The target is a GGDEF domain-containing protein from Gemmatimonadota.

Target sequence: MIGSDDAGASGLARSHPALTDAQTGLANRLHFDLVYNYLFEAGDRGLPFTVMLLSAGGSESSDPEDIRRVGQEIDRISRSADLVSHMGGGRYVVLLIGSNAQGGRIAADRIESALAGLASGPVCFGIVAYSRDFQDAQALMRAADTALLTAEAAGGGIEFG

Starting binder sequence: MRRRKRMSPEEREEFIRIGKEFKRAFAEILEKAPPEEASERLFRLMSRYMERLEPFLKYIPPALALKALMEAVGDPEVQEVIRELQR

Predicted starting complex, target first:
């Protein structure tokens, strides 16, 4: 991020460039993976958490400015404890730390409402709460990914994994 | 109805010191570790520093402490003591 380190960059994450998605200013893949794997390894003995994957609008309209605005709006309305990440191509992941699946529903409803004037197409969510039944961290992420794909195939809305 | 606890000046300095230690170690791993080892080393560093933050959990919830540790990587004085403990 050139030229913003000493300016009053309010609203932007002050994360190290290695942890920051340059397109949106949100957490990048490395940042997400570190936090997610920490939470998953702690499992039932750690904090409850829910993974929410989402896409907003059609992938064909991958306007970089729309991706930035959507990502920043998700971040603006998220709780300070949650981690909002951009994975590329207008796919976002919100790590709802301290939340269960119902908390995920509530967060998704808020995000859907906030994006109604920004998204160029339907907003799709795949939501999975942590459970000890997941064999490993990849299994939970695959369940979230599958739920998101189902919501996209349905033309929008919220799917739980 | 208890009021929120405040850190003493000594605790505040220790919080900053822990955060700066984490930032330096994090940056060193990013710069020097072989790529195939970096993620595991960063993960273990994070786990160790979450343990180092345990005395401070009386001032912030664990979820905020986890996020605060990651924010410490960007420092400016451990992001002004995580924005004055997230008022």
């Amino acid at each position: 991020m050139i030229g913003s380190d000493d300016a009053g960059a309010s609203g932007l994450a002050r994360s190290h460039p290695a942890l920051t998605d340059a397109q949106t200013g949100l957490a990048n893949r490395l940042h997400f993976d570190l936090v997610y794997n920490y939470l998953f390894e702690a499992g039932d003995r750690g904090l409850p958490f829910t993974v929410m994957l989402l896409s907003a609008g059609g992938s064909e309209s991958s306007d970089p400015e729309d991706i930035r605005r959507v990502g920043q709006e998700i971040d603006r309305i998220s709780r300070s404890a949650d981690l909002v990440s951009h994975m590329g191509g207008g796919r976002y992941v919100v790590l709802l730390i301290g939340s269960n699946a119902q908390g995920g529903r509530i967060a998704a409803d808020r995000i859907e409402s906030a994006l109604a004037g920004l998204a160029s197409g339907p907003v799709c969510f795949g939501i999975v709460a942590y459970s000890r039944d997941f064999q490993d961290a990849q299994a939970l992420m695959r369940a979230a990914d599958t739920a998101l794909l189902t919501a996209e195939a349905a033309g929008g809305g919220i799917e739980f994994g | 109805m208890r009021r929120r606890k405040r850190m003493s000046p000594e605790e505040r300095e220790e919080f900053i010191r822990i955060g700066k230690e984490f930032k330096r170690a994090f940056a060193e791993i990013l710069e020097k570790a072989p790529p195939e080892e970096a993620s595991e080393r960063l993960f273990r560093l994070m786990s160790r520093y979450m343990e180092r933050l345990e005395p401070f959990l009386k001032y912030i919830p664990p979820a905020l402490a986890l996020k605060a540790l990651m924010e410490a990587v960007g420092d400016p004085e451990v992001q002004e003591v995580i924005r004055e403990l997230q008022r």

All structures and binding effects described here are computed predictions, not measurements.

## Mutant 1

Would L30W/L42I/P62W/M70Y leave the binder holding the target any differently from the reference, the best design so far (here, the starting binder)?

Result: Yes, it is predicted to bind much more weakly, and the swaps are dropped. In the reference, binder M70 lies against target L19, H31 and L34, binder L42 against target L30 and L34, and binder P62 against target L47. The mutant cannot be placed reliably on the target. Its bulky new rings may crowd the interface, but no single swap can be blamed.

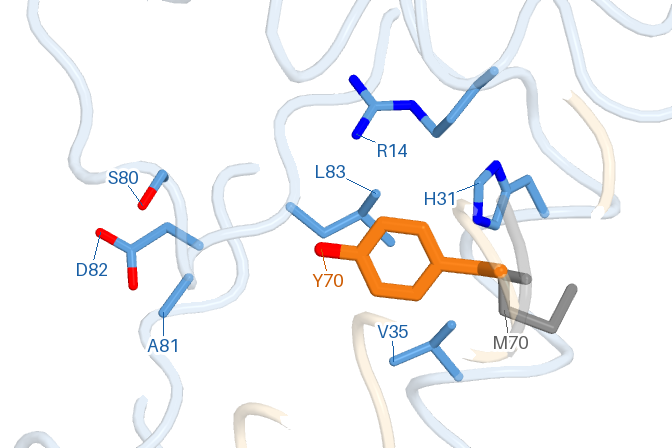
M70Y, with the old side chain in gray, the new one in orange, and target residues including H31, V35 and S80 in blue. These views use one predicted model apiece and draw its polar contacts as dashes; some don't hold up in repeat predictions, and the text doesn't count them.

## Mutant 2

Which better describes M50L/A63H: a stronger binder than the reference, or a weaker one?

Result: A weaker one in the prediction, so the reference stands. Binder position 50 still meets target Y38, but H63 touches target A81 where alanine touched I97, and binder M70 loses target L34. Histidine may be too large for this spot on the third helix, though its effect is not separated from that of M50L.

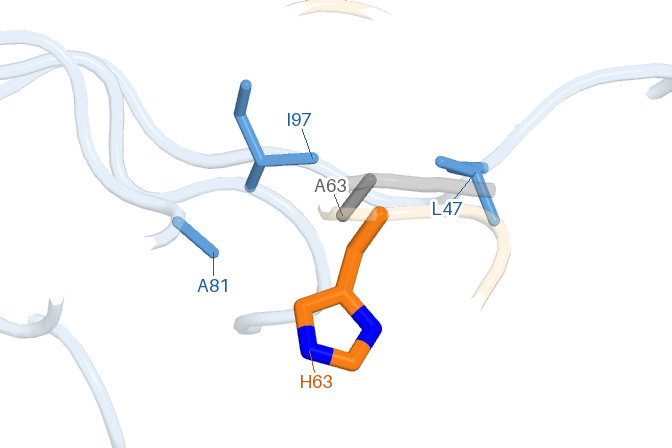
A63H with target L47, A81 and I97.

## Mutant 3

Does F26K/A63T/G74D/Q79S gain or lose affinity compared with the reference?

Result: It loses a great deal of predicted affinity and is set aside. In the reference, binder F26 rests on target L19 and L34, binder A63 meets target I97, and binder Q79 hydrogen-bonds to the backbone of target R14. No dependable complex emerges for the mutant. A charged lysine facing two leucines is one plausible cost.

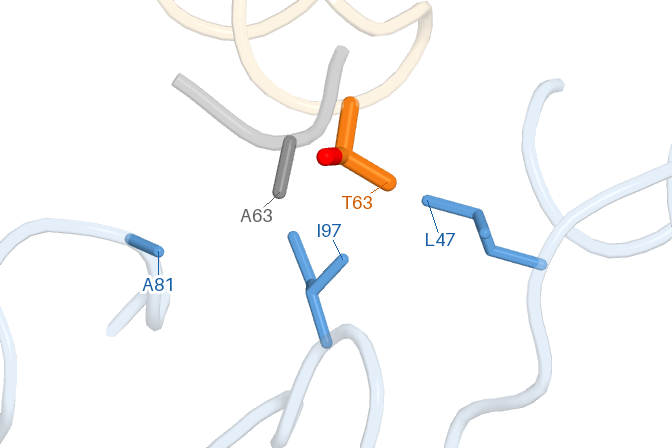
A63T with target L47, A81 and I97.

## Mutant 4

Would K67D make the binder bind any differently from the reference?

Result: No, modelled binding is essentially the same, and the swap is not kept. Binder K67 lies against target S80 and A81 and hydrogen-bonds to the backbone of S80 and D82. Aspartate makes no lasting contact, which suggests that lysine's bonds to this loop bring little net benefit.

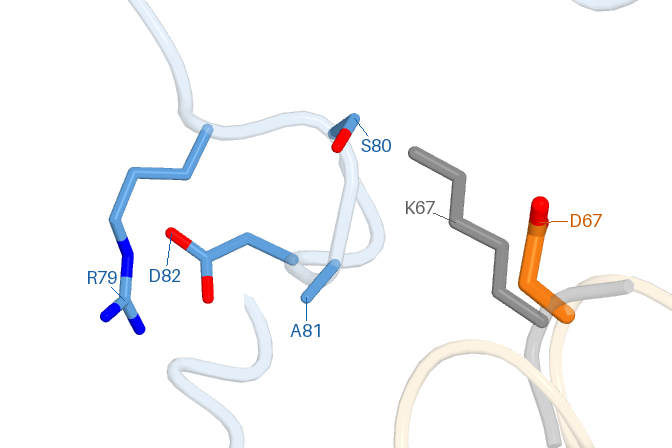
K67D with target R79, S80, A81 and D82.

## Mutant 5

Is L66P/K67R/V73I/R83M a stronger binder than the reference, or a weaker one?

Result: Neither; it is predicted to bind equivalently, so the reference stays. Binder P66 keeps target Y38 but gives up V35 and L39. Binder R67 preserves the backbone hydrogen bonds, I73 still meets target H16 and L19, and M83 removes a positive charge near target R14. Elsewhere, binder M46 gains target V35 while binder P62 loses target L47. These gains and losses may cancel.

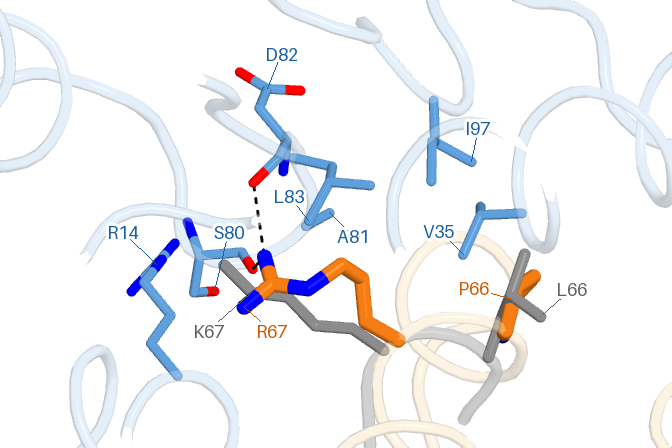
K67R and L66P with target residues including V35, S80, D82 and L83.

## Mutant 6

Does affinity rise or fall with L30Y/A63W/K67Y/M70D, relative to the reference?

Result: Computed affinity falls sharply, and none of the swaps is retained. The mutant's placement is too uncertain to read contacts from. Aspartate at binder position 70 would put a charge beside target L19 and L34, and tryptophan may not fit where binder A63 meets target I97. Either could contribute.

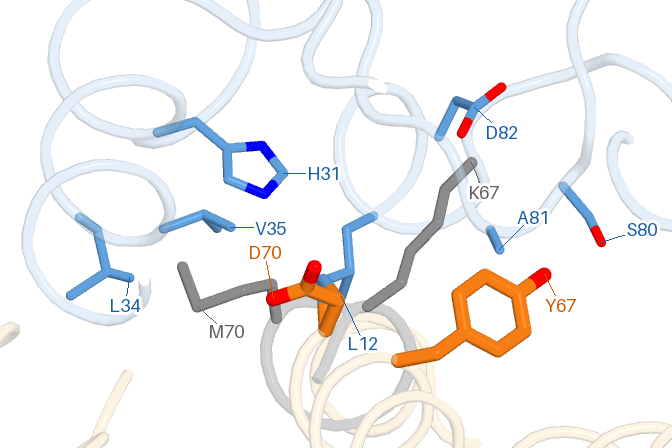
M70D and K67Y with target residues including H31, L34, S80 and A81.

## Mutant 7

Would K67G change how the binder holds the target, compared with the reference?

Result: Yes, it is predicted to bind more strongly and becomes the reference. The contacts do not explain why. Glycine gives up lysine's hydrogen bonds to target S80 and D82, binder A63 loses target I97, and binder M70 loses target L34. Aspartate also shed those bonds without a gain, so the benefit may come from having no side chain beside this target loop.

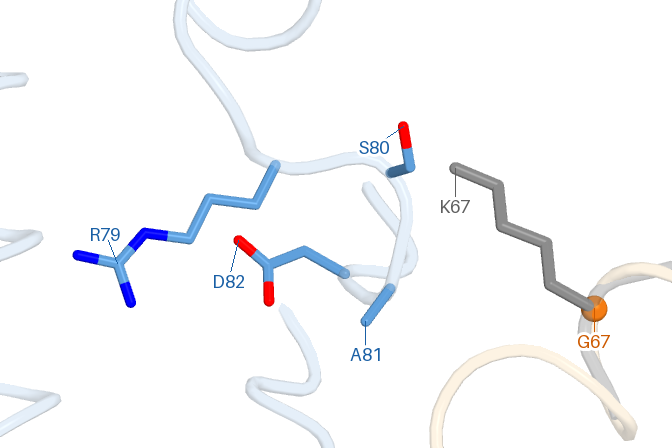
K67G with target R79, S80, A81 and D82.

## Mutant 8

Which describes L30Y better: stronger than the reference, or weaker?

Result: Neither; its modelled binding is equivalent, and leucine stays. Binder L30, on the first helix, only grazes target H16 and A18. Tyrosine settles against target A18 and L30, and binder M70 regains target L34. Added contact does not necessarily improve a design.

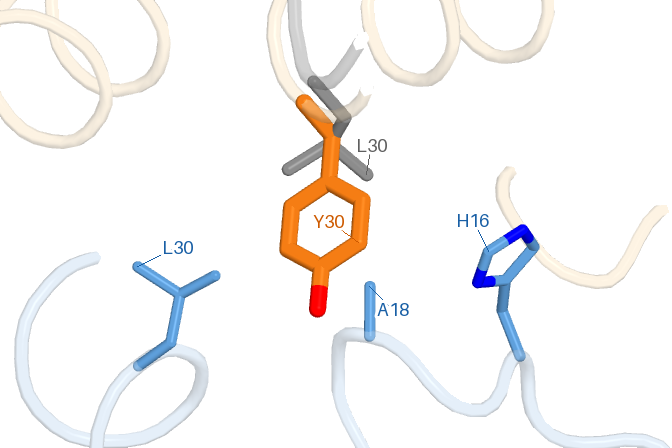
Binder swap L30Y with target H16, A18 and L30.

## Mutant 9

Does F26E/S47D/M50I/L64Q gain or lose affinity against the reference?

Result: It suffers a large predicted loss and is discarded. No trustworthy bound arrangement is found, so the old contacts are the only guide. Binder E26 would bring a charge to target L19 and L34, and binder D47 would sit near target Y38, perhaps repelling target E41. The other swaps alter side chains that meet target Y38, S80 and A81, so the cause may be shared.

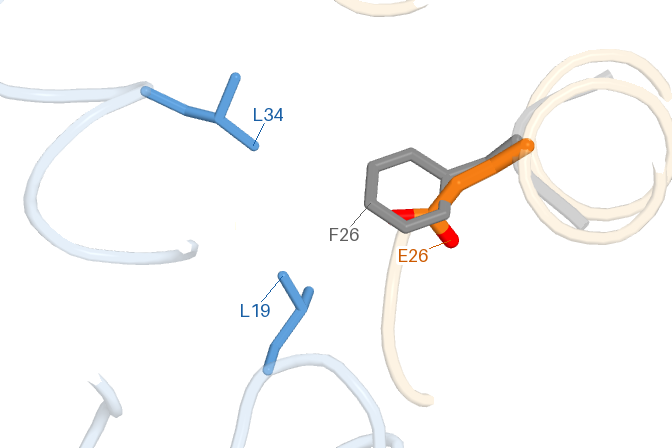
F26E with target L19 and L34, the mutant overlaid on the earlier design's pose.

## Mutant 10

Would A27L/L66I bind the target any differently from the reference?

Result: Yes, more strongly by computation, and both swaps join K67G in the reference. Binder A27 had no stable contact, whereas leucine reaches from the first helix to target H16. Binder I66 keeps leucine's partners, target V35, Y38 and L39. Binder M46 also picks up target V35, and binder M70 target L34. Broader nonpolar packing is a likely reason, but neither swap is tested alone.

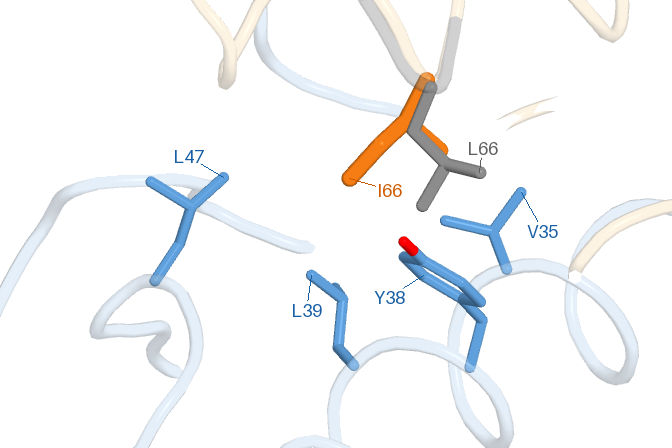
L66I with target V35, Y38, L39 and L47.

## Mutant 11

Is M70F better described as a stronger or a weaker binder than the reference?

Result: Neither; it is expected to bind about equally, and the reference is unchanged. Phenylalanine keeps methionine's contacts with target L19, H31 and L34 and adds V35. This largely hydrophobic patch seems to accept either a flexible chain or a flat ring.

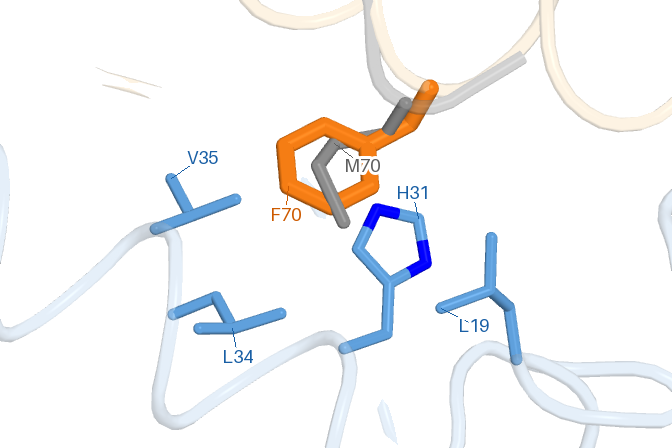
M70F with target L19, H31, L34 and V35.

## Mutant 12

Does Q86A raise or lower affinity relative to the reference?

Result: Neither; predicted affinity is conserved, and the swap is left behind. Binder Q86, in the loop at the chain's end, only brushes target S80, and alanine makes no persistent contact. There is probably little here to lose.

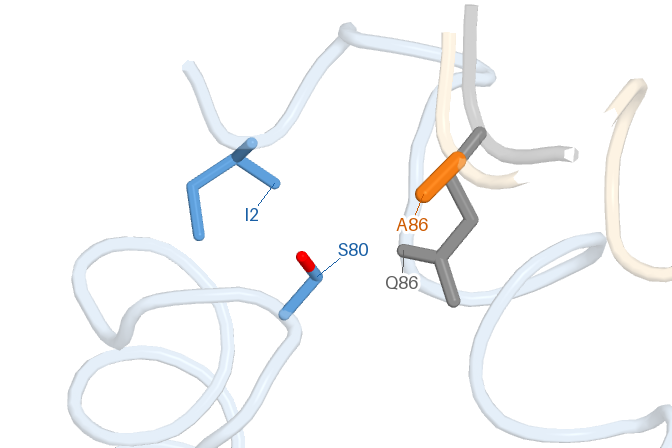
Q86A with target I2 and S80.

## Mutant 13

Would L42V leave binding any different from that of the reference?

Result: No, essentially no different in the model, so L42 remains. The shorter valine, on the binder's second helix, keeps target L34 but no longer reaches target L30. Binder F43 loses target N37 and binder M46 loses target L34 and V35, while binder I66 gains target I97. The interface appears able to absorb this rearrangement.

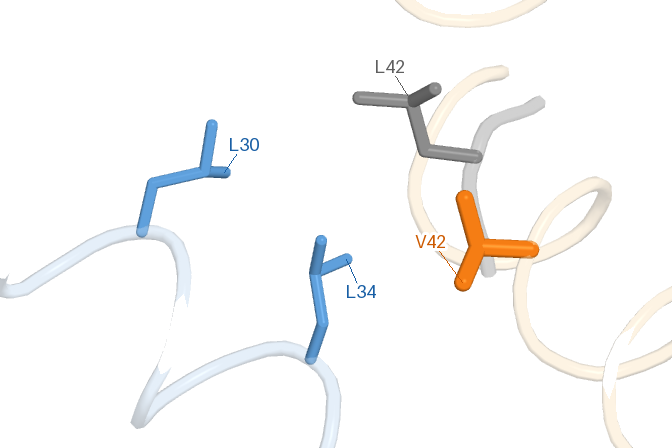
L42V with target L30 and L34.

## Mutant 14

Which better describes R6K/S47K/P62E/M70F: a stronger binder than the reference, or a weaker one?

Result: A stronger binder, as predicted, and it becomes the reference. Binder S47 hardly reached target Y38, but lysine lies along that ring and forms a salt bridge with target E41. Binder F70 adds target V35, binder E62 still meets target L47, and binder position 6 stays out of contact. Binder F43 gains target L34, while binder I66 loses target L39. Since M70F alone made no clear difference, the salt bridge is an appealing explanation, though no mutant isolates it.

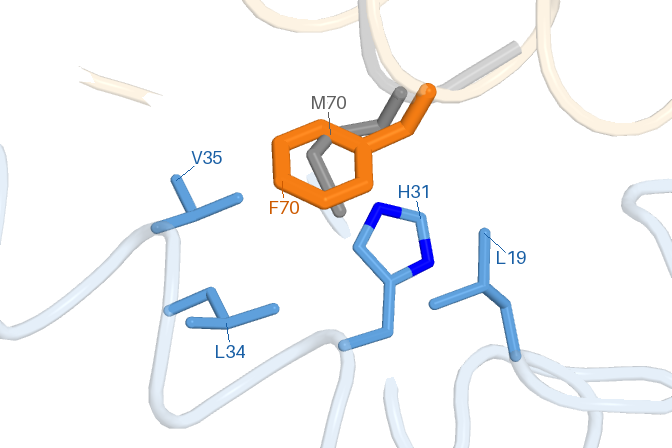
M70F with target L19, H31, L34 and V35.

## Mutant 15

Does L27Y/L42T gain or lose affinity compared with the reference?

Result: It loses computed affinity and is not carried forward. Binder Y27 keeps the contact with target H16 and adds a hydrogen bond to it. Binder T42 holds target L34 but loses target L30. Valine lost that same contact harmlessly, so the cost may lie in threonine's polar hydroxyl beside target leucines, or in tyrosine's bulk.

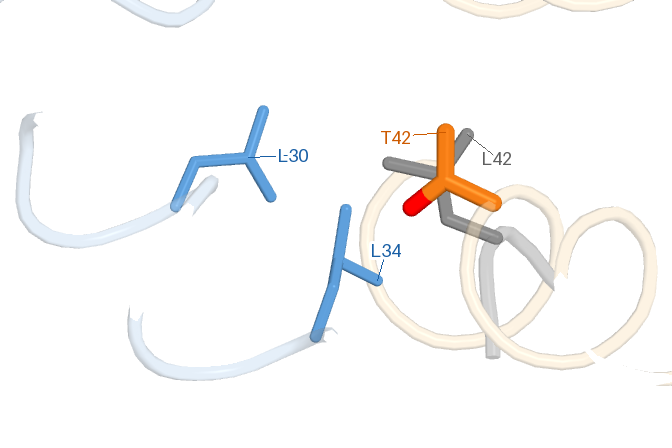
L42T with target L30 and L34.

## Mutant 16

Would F26M have the binder binding any differently from the reference?

Result: No, predicted binding is about the same, and F26 stays. Methionine keeps target L19 but loses L34, while binder K47 gains packing against target E41. Position 26 apparently does not need a ring if another sizeable nonpolar side chain takes its place.

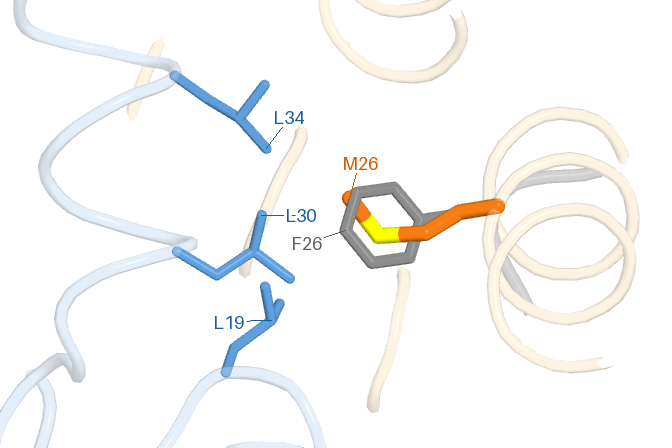
F26M with target L19, L30 and L34.

## The final design

The best design overall is mutant 14, which carries R6K/A27L/S47K/P62E/L66I/K67G/M70F relative to the start. It is predicted to bind far more strongly than the starting binder, and its interface is modelled with confidence.

Final binder sequence: MRRRKKMSPEEREEFIRIGKEFKRAFLEILEKAPPEEASERLFRLMKRYMERLEPFLKYIPEALAIGALFEAVGDPEVQEVIRELQR

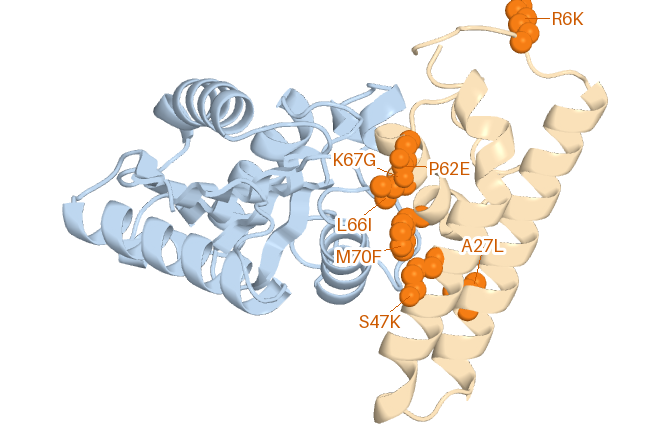
The whole final complex, with the target in pale blue, the binder in pale orange and side chains that differ from the start as orange spheres.

## What this target wants

The predictions favor a hydrophobic face covering the target's helical residues L30, H31, L34, V35 and Y38 and its loop residues H16 and L19. The binder supplies F26 and L27 from its first helix, L42, F43, M46 and M50 from its second, and I66, F70 and V73 from its third. There is some latitude: phenylalanine or methionine serves at 26 and 70, and leucine or valine at 42. Alongside, the binder's small A63 meets target I97, and its L64 meets target S80 and A81.

Glycine at binder position 67 is the only swap that improves predicted binding by itself. Leucine at 27, reaching target H16, and lysine at 47, pairing with target E41, are also favored, though each arrives with other swaps.

The predictions argue against charges at binder positions 26 and 70, larger residues at 63, and a polar residue at 42. Each of these warnings comes from mutants with several swaps, so the individual costs remain uncertain.